# Exploring substitutions in a minibinder against a thioredoxin-like protein

The starting design is a 68-residue, four-helix minibinder that rests its first three helices and a connecting loop against a thioredoxin-like protein from Arcticibacter.

Target sequence: MFKRIKMGFKYTHSLIDQGFTYAAYRKKIADQLAEQDSAQESVRKLLKYTDKNEVRMASIDKSLNLIPEVQHTFGNAKPVTWLVLTEGWCGDAASSVPIIAAIAAQFPEKINLRFYFRDENPELMDAHLTNGGKSIPKLIVLDESLRFLASWGPRPQVLQDQMDIWKAEYENDFSGLIRRVNAWYDEDRGVSIQKEIANMMDDLSAGQQPV

Starting design: MSFDDLSEEDFLVVAEFLQQFFDGSISRDVFDAAIEIAERFGMDLEDFADEFRRYARRNGDLREFLDR

Predicted complex (target, then binder):
């Protein structure tokens, strides 16, 4: 009896195979930027954010160091499939997606990683709302049988908790708040994202084992 | 263009954008609409959001939409 089929969205091998690799995802975004003079109005409105985000992702690709907790967690993990809902214009995605990709690249025998544009995948997004919102990035973890295990996103929880404080402190300086959030990601250097994902995966291993 | 000229509909779009930003759940449609509204003022969205929040706080009838 397949209880997950009764509870919602069905993950299929076809869905997995249609997802982009990280390289293909990054190429799709680069192609959008290269086609500026033929861009649709909605793409044009977002081009400046996508361009800034490409710079950020490239910087993280070059500089990221994986923390020891990641090596410990995934050295013994059961194989999983990772689906990531994302968009090139999303700043939080730009700060998280390269880190997720770096973890998966270190453990290719353990993690089958696929990327999906949120706006092209409304049914997948609707199955993975955060507090009723279509939040991205969203990391979805499936087991070997493509059954849902857990999700992570859109932000590290430590940053989201800090946003509540900063909402008051930056009451009259929204531009300053944006800069502070970007500085937080730069100062964190991907450590909080890695810790939260590693902790999530450790919790899944403990919960899946008989006591 | 003056903030007094914002329609209630446009005001609510910008307020929704700010709420979605704080929640980490910005929708593409709200983001596009907020950018378009800011462009009518000749401003980047971030600068527009600064002025919008300042305007709404000075006008008590509008302040409640920022606290939703």
């Amino acid at each position: 009896m397949f209880k997950r089929i009764k509870m919602g969205f069905k993950y299929t091998h076809s869905l997995i195979d249609q997802g982009f690799t990280y390289a293909a995802y990054r190429k799709k975004i680069a192609d959008q930027l290269a086609e500026q003079d033929s861009a649709q109005e909605s793409v044009r409105k977002l081009l400046k954010y996508t361009d800034k985000n490409e710079v950020r992702m490239a910087s993280i690709d070059k500089s990221l160091n994986l923390i020891p907790e990641v090596q410990h967690t995934f050295g013994n993990a059961k194989p999983v499939t990772w689906l990531v809902l994302t968009e090139g214009w999303c700043g939080d995605a730009a700060s998280s997606v390269p880190i997720i990709a770096a973890i998966a690249a270190q453990f290719p025998e353990k993690i089958n990683l696929r990327f999906y544009f949120r706006d092209e995948n409304p049914e997948l997004m609707d199955a993975h709302l955060t507090n009723g919102g279509k939040s991205i990035p969203k990391l979805i973890v499936l087991d070997e049988s493509l059954r849902f295990l857990a999700s992570w996103g859109p932000r590290p929880q430590v940053l989201q908790d800090q946003m509540d404080i900063w909402k008051a402190e930056y009451e009259n300086d929204f531009s300053g708040l944006i800069r502070r959030v970007n500085a937080w990601y730069d100062e964190d250097r991907g450590v909080s994202i890695q810790k939260e994902i590693a902790n999530m995966m450790d919790d899944l291993s403990a919960g899946q084992q008989p006591v | 263009m003056s903030f007094d000229d914002l329609s209630e509909e446009d005001f609510l779009v910008v307020a929704e954008f700010l709420q979605q930003f704080f929640d980490g759940s910005i929708s593409r449609d709200v983001f596009d609409a907020a950018i378009e509204i800011a462009e009518r003022f000749g401003m980047d969205l971030e600068d527009f959001a600064d002025e919008f929040r300042r305007y709404a706080r000075r006008n008590g009838d509008l302040r409640e939409f920022l606290d939703r």

On binder helix 1, F21 and F22 lie on a hydrophobic patch formed by target M163, F174, L177 and I178. On helix 2, R28 and F31 meet a second patch around target L46 and W89, while helix 3 runs past target E171 to S175.

All structures and binding outcomes here are computed predictions, not experimental measurements. Each variant is compared with its parent, the best design so far, and its substitutions carry forward only if it outperforms that parent.

## 1. F to A at position 31, E to R at position 36

This variant underperforms the parent in silico. F31 had nestled against target L46, Y49 and W89, and E36 had formed a salt bridge with target K45. No reliable pose emerges, so lost packing and charge repulsion both remain possible causes.

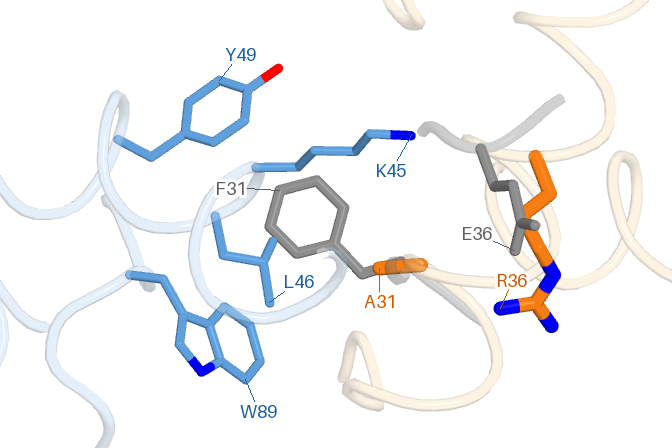
Positions 31 (F to A) and 36 (E to R), old side chains gray and new orange, with target K45, L46, Y49 and W89 in blue. Only one of the repeated predictions is pictured each time, with dashes for its possible hydrogen bonds; the text follows the consensus of the predictions, so the two can differ.

## 2. E to N at position 36

In silico, the variant performs about like the parent. The salt bridge to target K45 becomes a hydrogen bond, and binder E46 loses a backbone hydrogen bond to target S175. A neutral polar side chain seems sufficient at position 36.

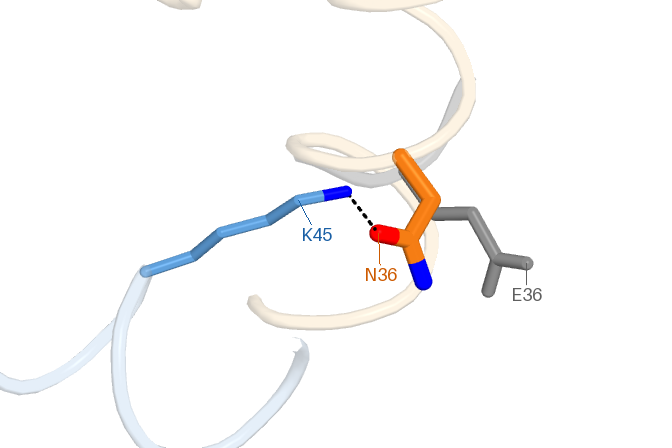
E to N at position 36, with target K45.

## 3. E to P at position 46, R to K at position 63

The pair makes little computed difference. Proline keeps the backbone hydrogen bond to target S175 and adds contact with that residue and target I178, without evident benefit. Position 63 only grazes target E171 either way.

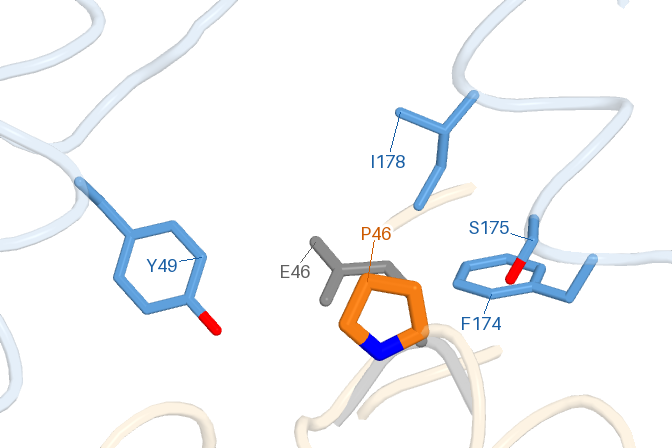
E to P at position 46, with target S175 and I178.

## 4. G to Y at position 24

Tyrosine underperforms glycine in silico. The parent's loop hydrogen-bonds to target S135 through the G24 backbone, whereas the variant cannot be placed with confidence. The loop may need glycine's flexibility or lack room for a ring.

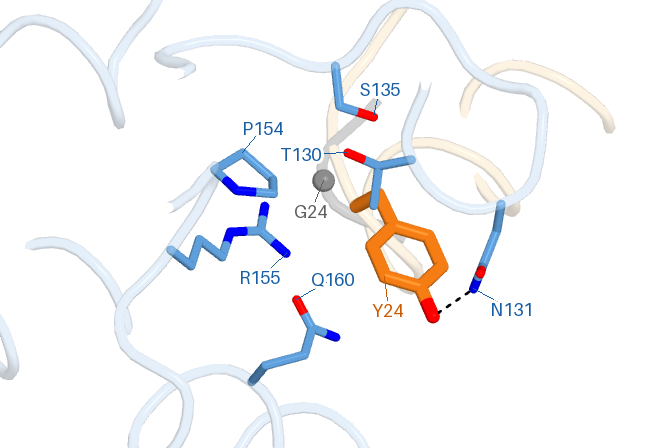
G to Y at position 24, with target S135, P154 and R155.

## 5. A to L at position 49, R to H at position 57

Together these outperform the parent in silico, and both carry forward. Position 49 still touches target F174, and binder D32 gains contact with target S42. Histidine gives up arginine's salt bridge and hydrogen bond to target E171, and helix 3 sheds other hydrogen bonds too. Leucine may compensate by covering the target's ring more fully, but neither substitution is tested alone.

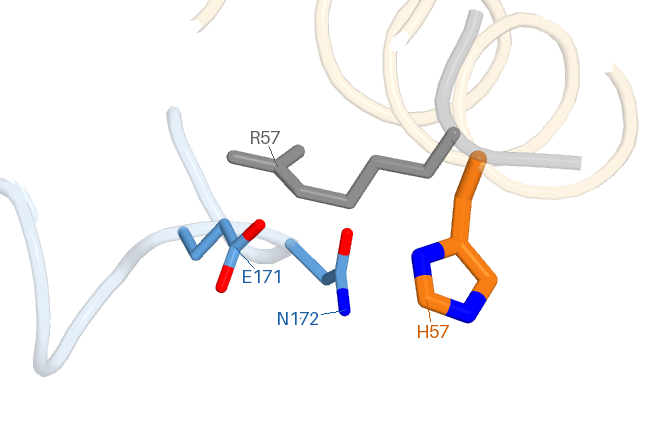
R to H at position 57, with target E171 and N172.

## 6. F to L at position 17, F to K at position 22

The variant underperforms by a wide margin in silico and has no dependable pose. In the parent, F17 only brushes target F174, while F22 presses against target M163, K167 and L177. Placing a positive charge among hydrophobic groups and beside another lysine is the likelier cause.

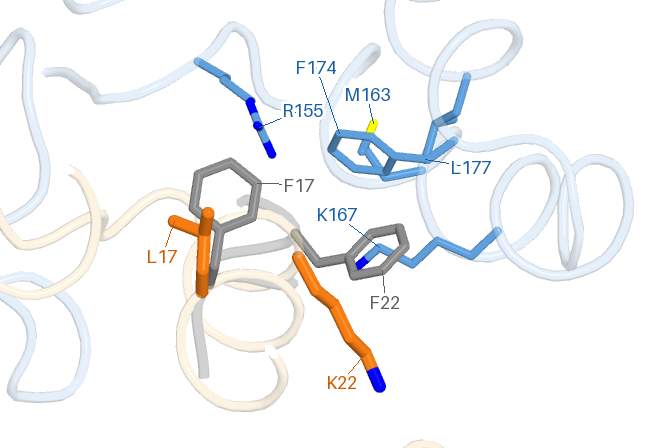
Positions 17 (F to L) and 22 (F to K), with target M163, K167, F174 and L177.

## 7. F to R at position 31, E to G at position 46

This combination greatly underperforms in silico, leaving the pose uncertain. Charged arginine replaces the ring that lay against target L46, Y49 and W89. Glycine removes a side chain that touched target I178 and may loosen helix 3, so both could contribute.

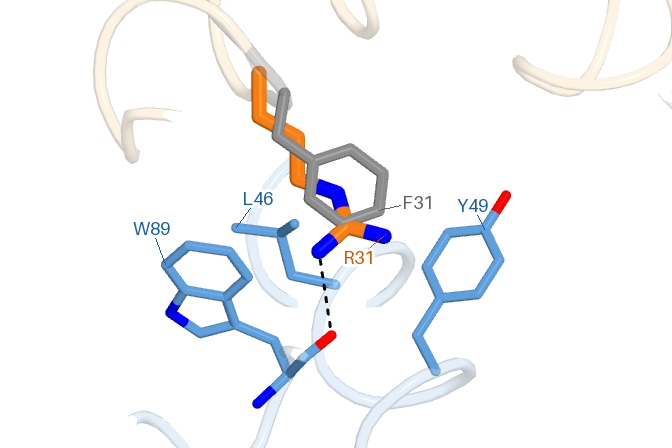
F to R at position 31, with target L46, Y49 and W89.

## 8. I to E at position 26, L to Y at position 49

The result underperforms the parent in silico. Position 26 keeps its backbone hydrogen bond to target R118, but trades packing against target W89 for a negative charge near target D92, probably a repulsive pairing. The new tyrosine still contacts target F174, and its share is unclear.

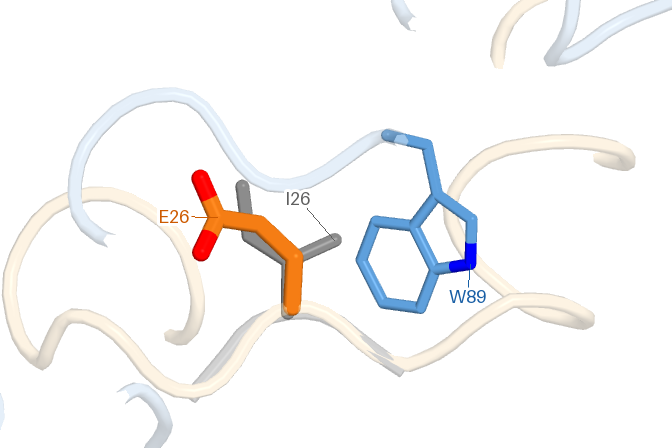
I to E at position 26, with target W89.

## 9. L to D at position 45

Aspartate underperforms severely in silico, with no trustworthy pose. Binder L45 scarcely reaches target Y49, so interface contacts do not explain the drop. The leucine may instead support the binder's own fold.

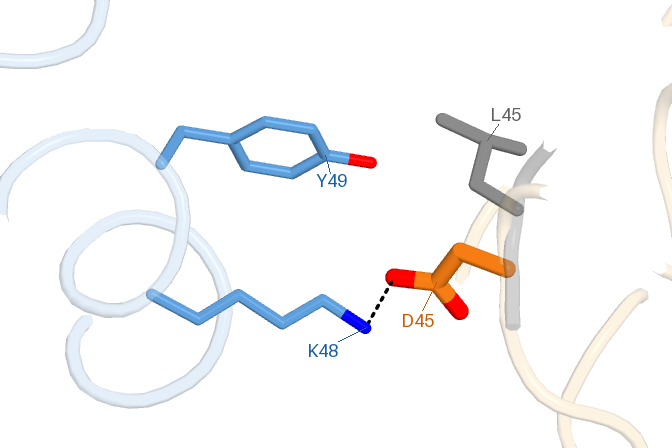
L to D at position 45, with target K48 and Y49.

## 10. R to Q at position 54

Computed performance is essentially unchanged. Both side chains merely skim target N172, suggesting that charge at this peripheral position matters little.

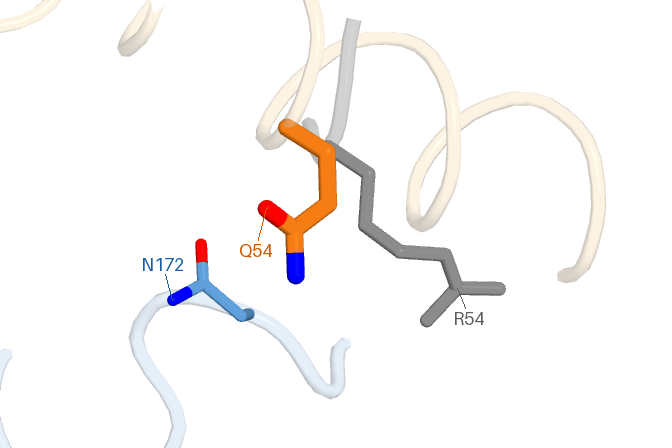
R to Q at position 54, with target N172.

## 11. L to I at position 18, D to A at position 23

This variant outperforms in silico and becomes the parent. Isoleucine preserves contact with target F174, which binder R53 now also touches. D23 had only marginal contacts, whereas A23 makes a backbone hydrogen bond to target S135. Removing a charge with no firm partner may help the backbone settle, although the gain belongs to the pair.

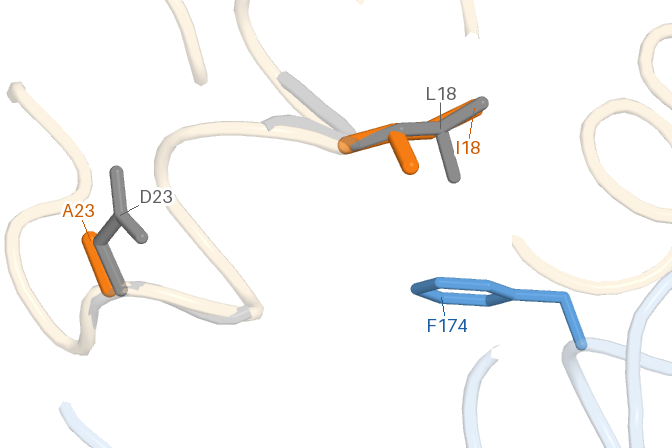
Positions 18 (L to I) and 23 (D to A), with target F174.

## 12. F to N at position 22, I to L at position 26

In silico, the pair underperforms heavily. Leucine retains the contacts of I26. Asparagine keeps the backbone hydrogen bonds to target R155 and Q160 but loses target M163 and L177, and binder I18, A23 and S25 also lose contacts. Those backbone bonds apparently cannot make up for missing hydrophobic packing.

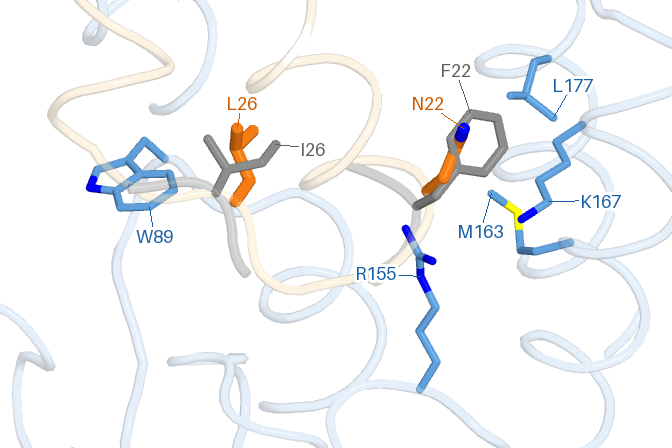
Positions 22 (F to N) and 26 (I to L), with target W89, M163 and L177.

## 13. D to V at position 32

Valine outperforms aspartate in silico and is kept. It maintains contact with target S42 and also reaches target L46. This lone substitution probably helps by extending the hydrophobic surface that neighboring F31 presents to the same leucine.

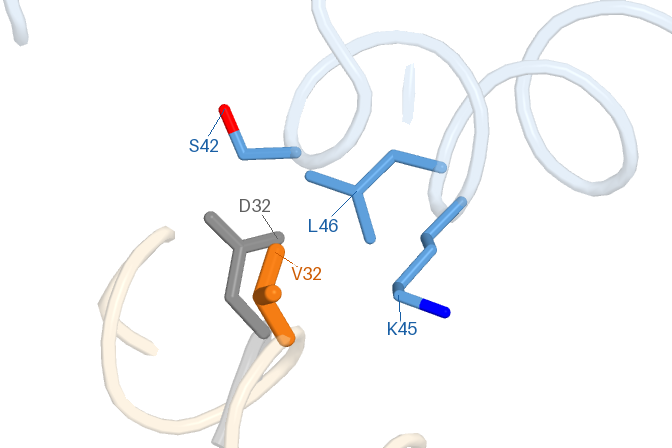
D to V at position 32, with target S42, K45 and L46.

## 14. D to E at position 44, L to Y at position 62

The variant roughly matches the parent in silico. The longer glutamate gains a salt bridge to target K48, while position 62 still has no lasting target contact. Surface ion pairs often add little because water competes for both charges, which may apply here.

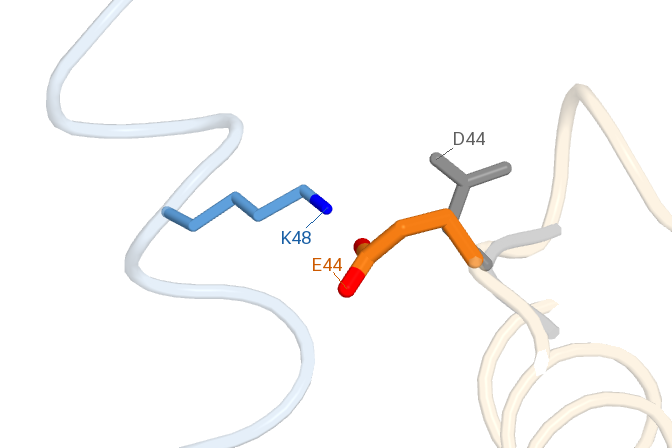
D to E at position 44, with target K48.

## 15. L to Y at position 62

On its own, tyrosine leaves computed performance about level. Neither side chain engages the target steadily. Elsewhere, binder R28 exchanges a salt bridge with target E87 for a hydrogen bond to target S42.

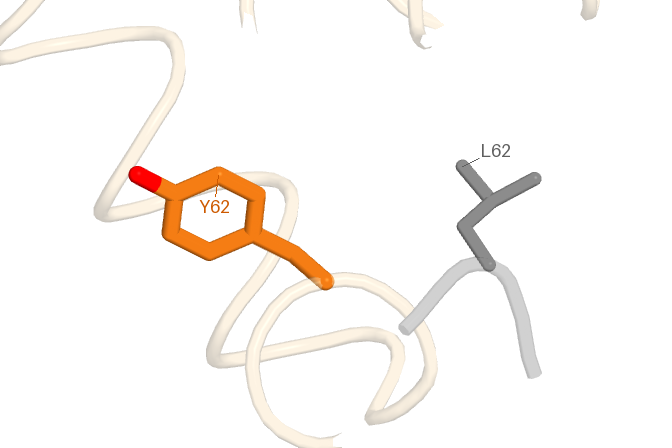
L to Y at position 62, with the old binder overlaid on the new pose and no target residue close enough to draw.

## 16. F to L at position 22, L to Y at position 62

These substitutions underperform in silico. Since tyrosine alone is neutral, position 22 is the probable cause. Leucine touches target K167 but loses target M163 and L177, and the adjoining binder loop rearranges its contacts. Hydrophobicity alone seems insufficient without phenylalanine's reach and shape.

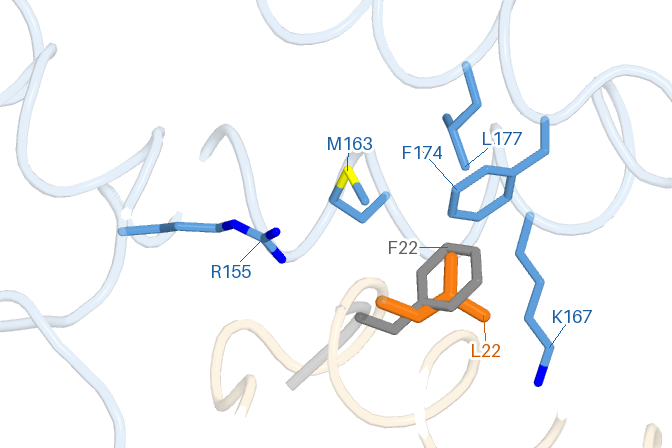
F to L at position 22, with target M163, K167 and L177.

## 17. F to K at position 21, V to N at position 32

Against the parent, this variant underperforms in silico. Lysine retains contact with target F174 and I178 but loses target M163 and L177, while asparagine keeps target L46 and loses target S42. Binder I18 and F22 also lose contacts. Both substitutions bring polar groups to hydrophobic surfaces, so either could be responsible.

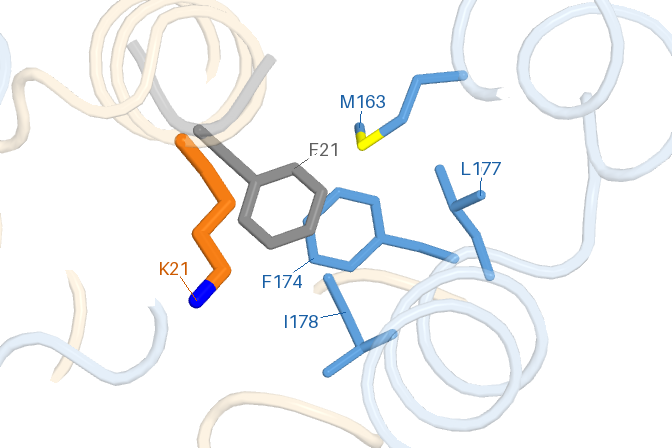
F to K at position 21, with target M163, F174, L177 and I178.

## 18. R to L at position 53, D to N at position 67

The pair outperforms the parent in silico and is adopted. Position 53 releases target E171, stays against target F174 and picks up target N172. Helix 4 takes over target E171, through a hydrogen bond from N67 and a salt bridge from R63. This exchange may outweigh the contacts that binder I18 and D50 lose with target F174, though the two substitutions cannot be credited separately.

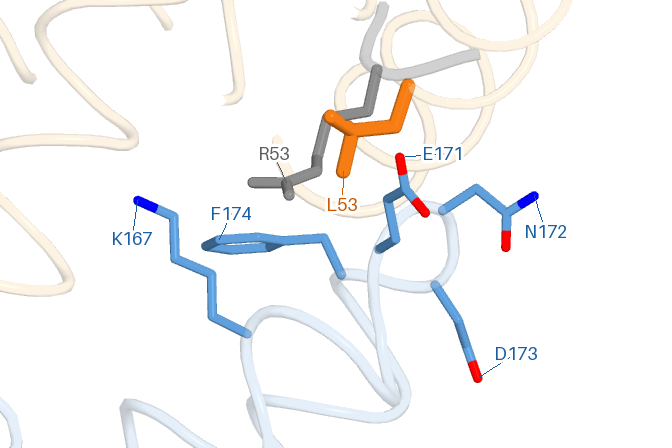
R to L at position 53, with target E171, N172 and F174.

## What the predictions favor

Variant 18 is the best design overall and far outperforms the start in silico. It carries I18, A23, V32, L49, L53, H57 and N67.

Final design: MSFDDLSEEDFLVVAEFIQQFFAGSISRDVFVAAIEIAERFGMDLEDFLDEFLRYAHRNGDLREFLNR

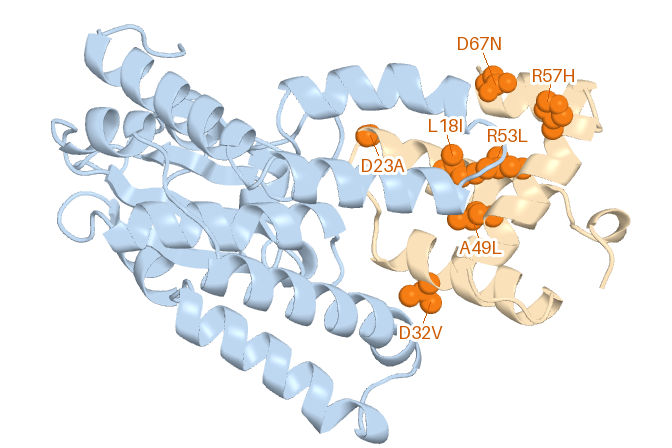
The final complex, with the target pale blue, the binder pale orange and side chains that differ from the start as orange spheres.

The predictions favor covering both hydrophobic patches. Around target M163, F174 and L177, that means phenylalanine at binder positions 21 and 22, with the clearest evidence at 22. Leucines at 49 and 53 flank target F174, although each arrived with another substitution. Around target L46 and W89, the favored binder side chains are aromatic F31 and aliphatic I26 and V32, with R28 pairing with target E87 and D119.

Between the patches, small residues at binder positions 23 and 24 suit backbone hydrogen bonding to target S135 and I136. Salt bridges from positions 36 and 44 appear optional. The predictions argue against smaller or charged replacements for the rings at 21, 22 and 31, a bulky ring at 24, and negative charge at 32, 45 and probably 26.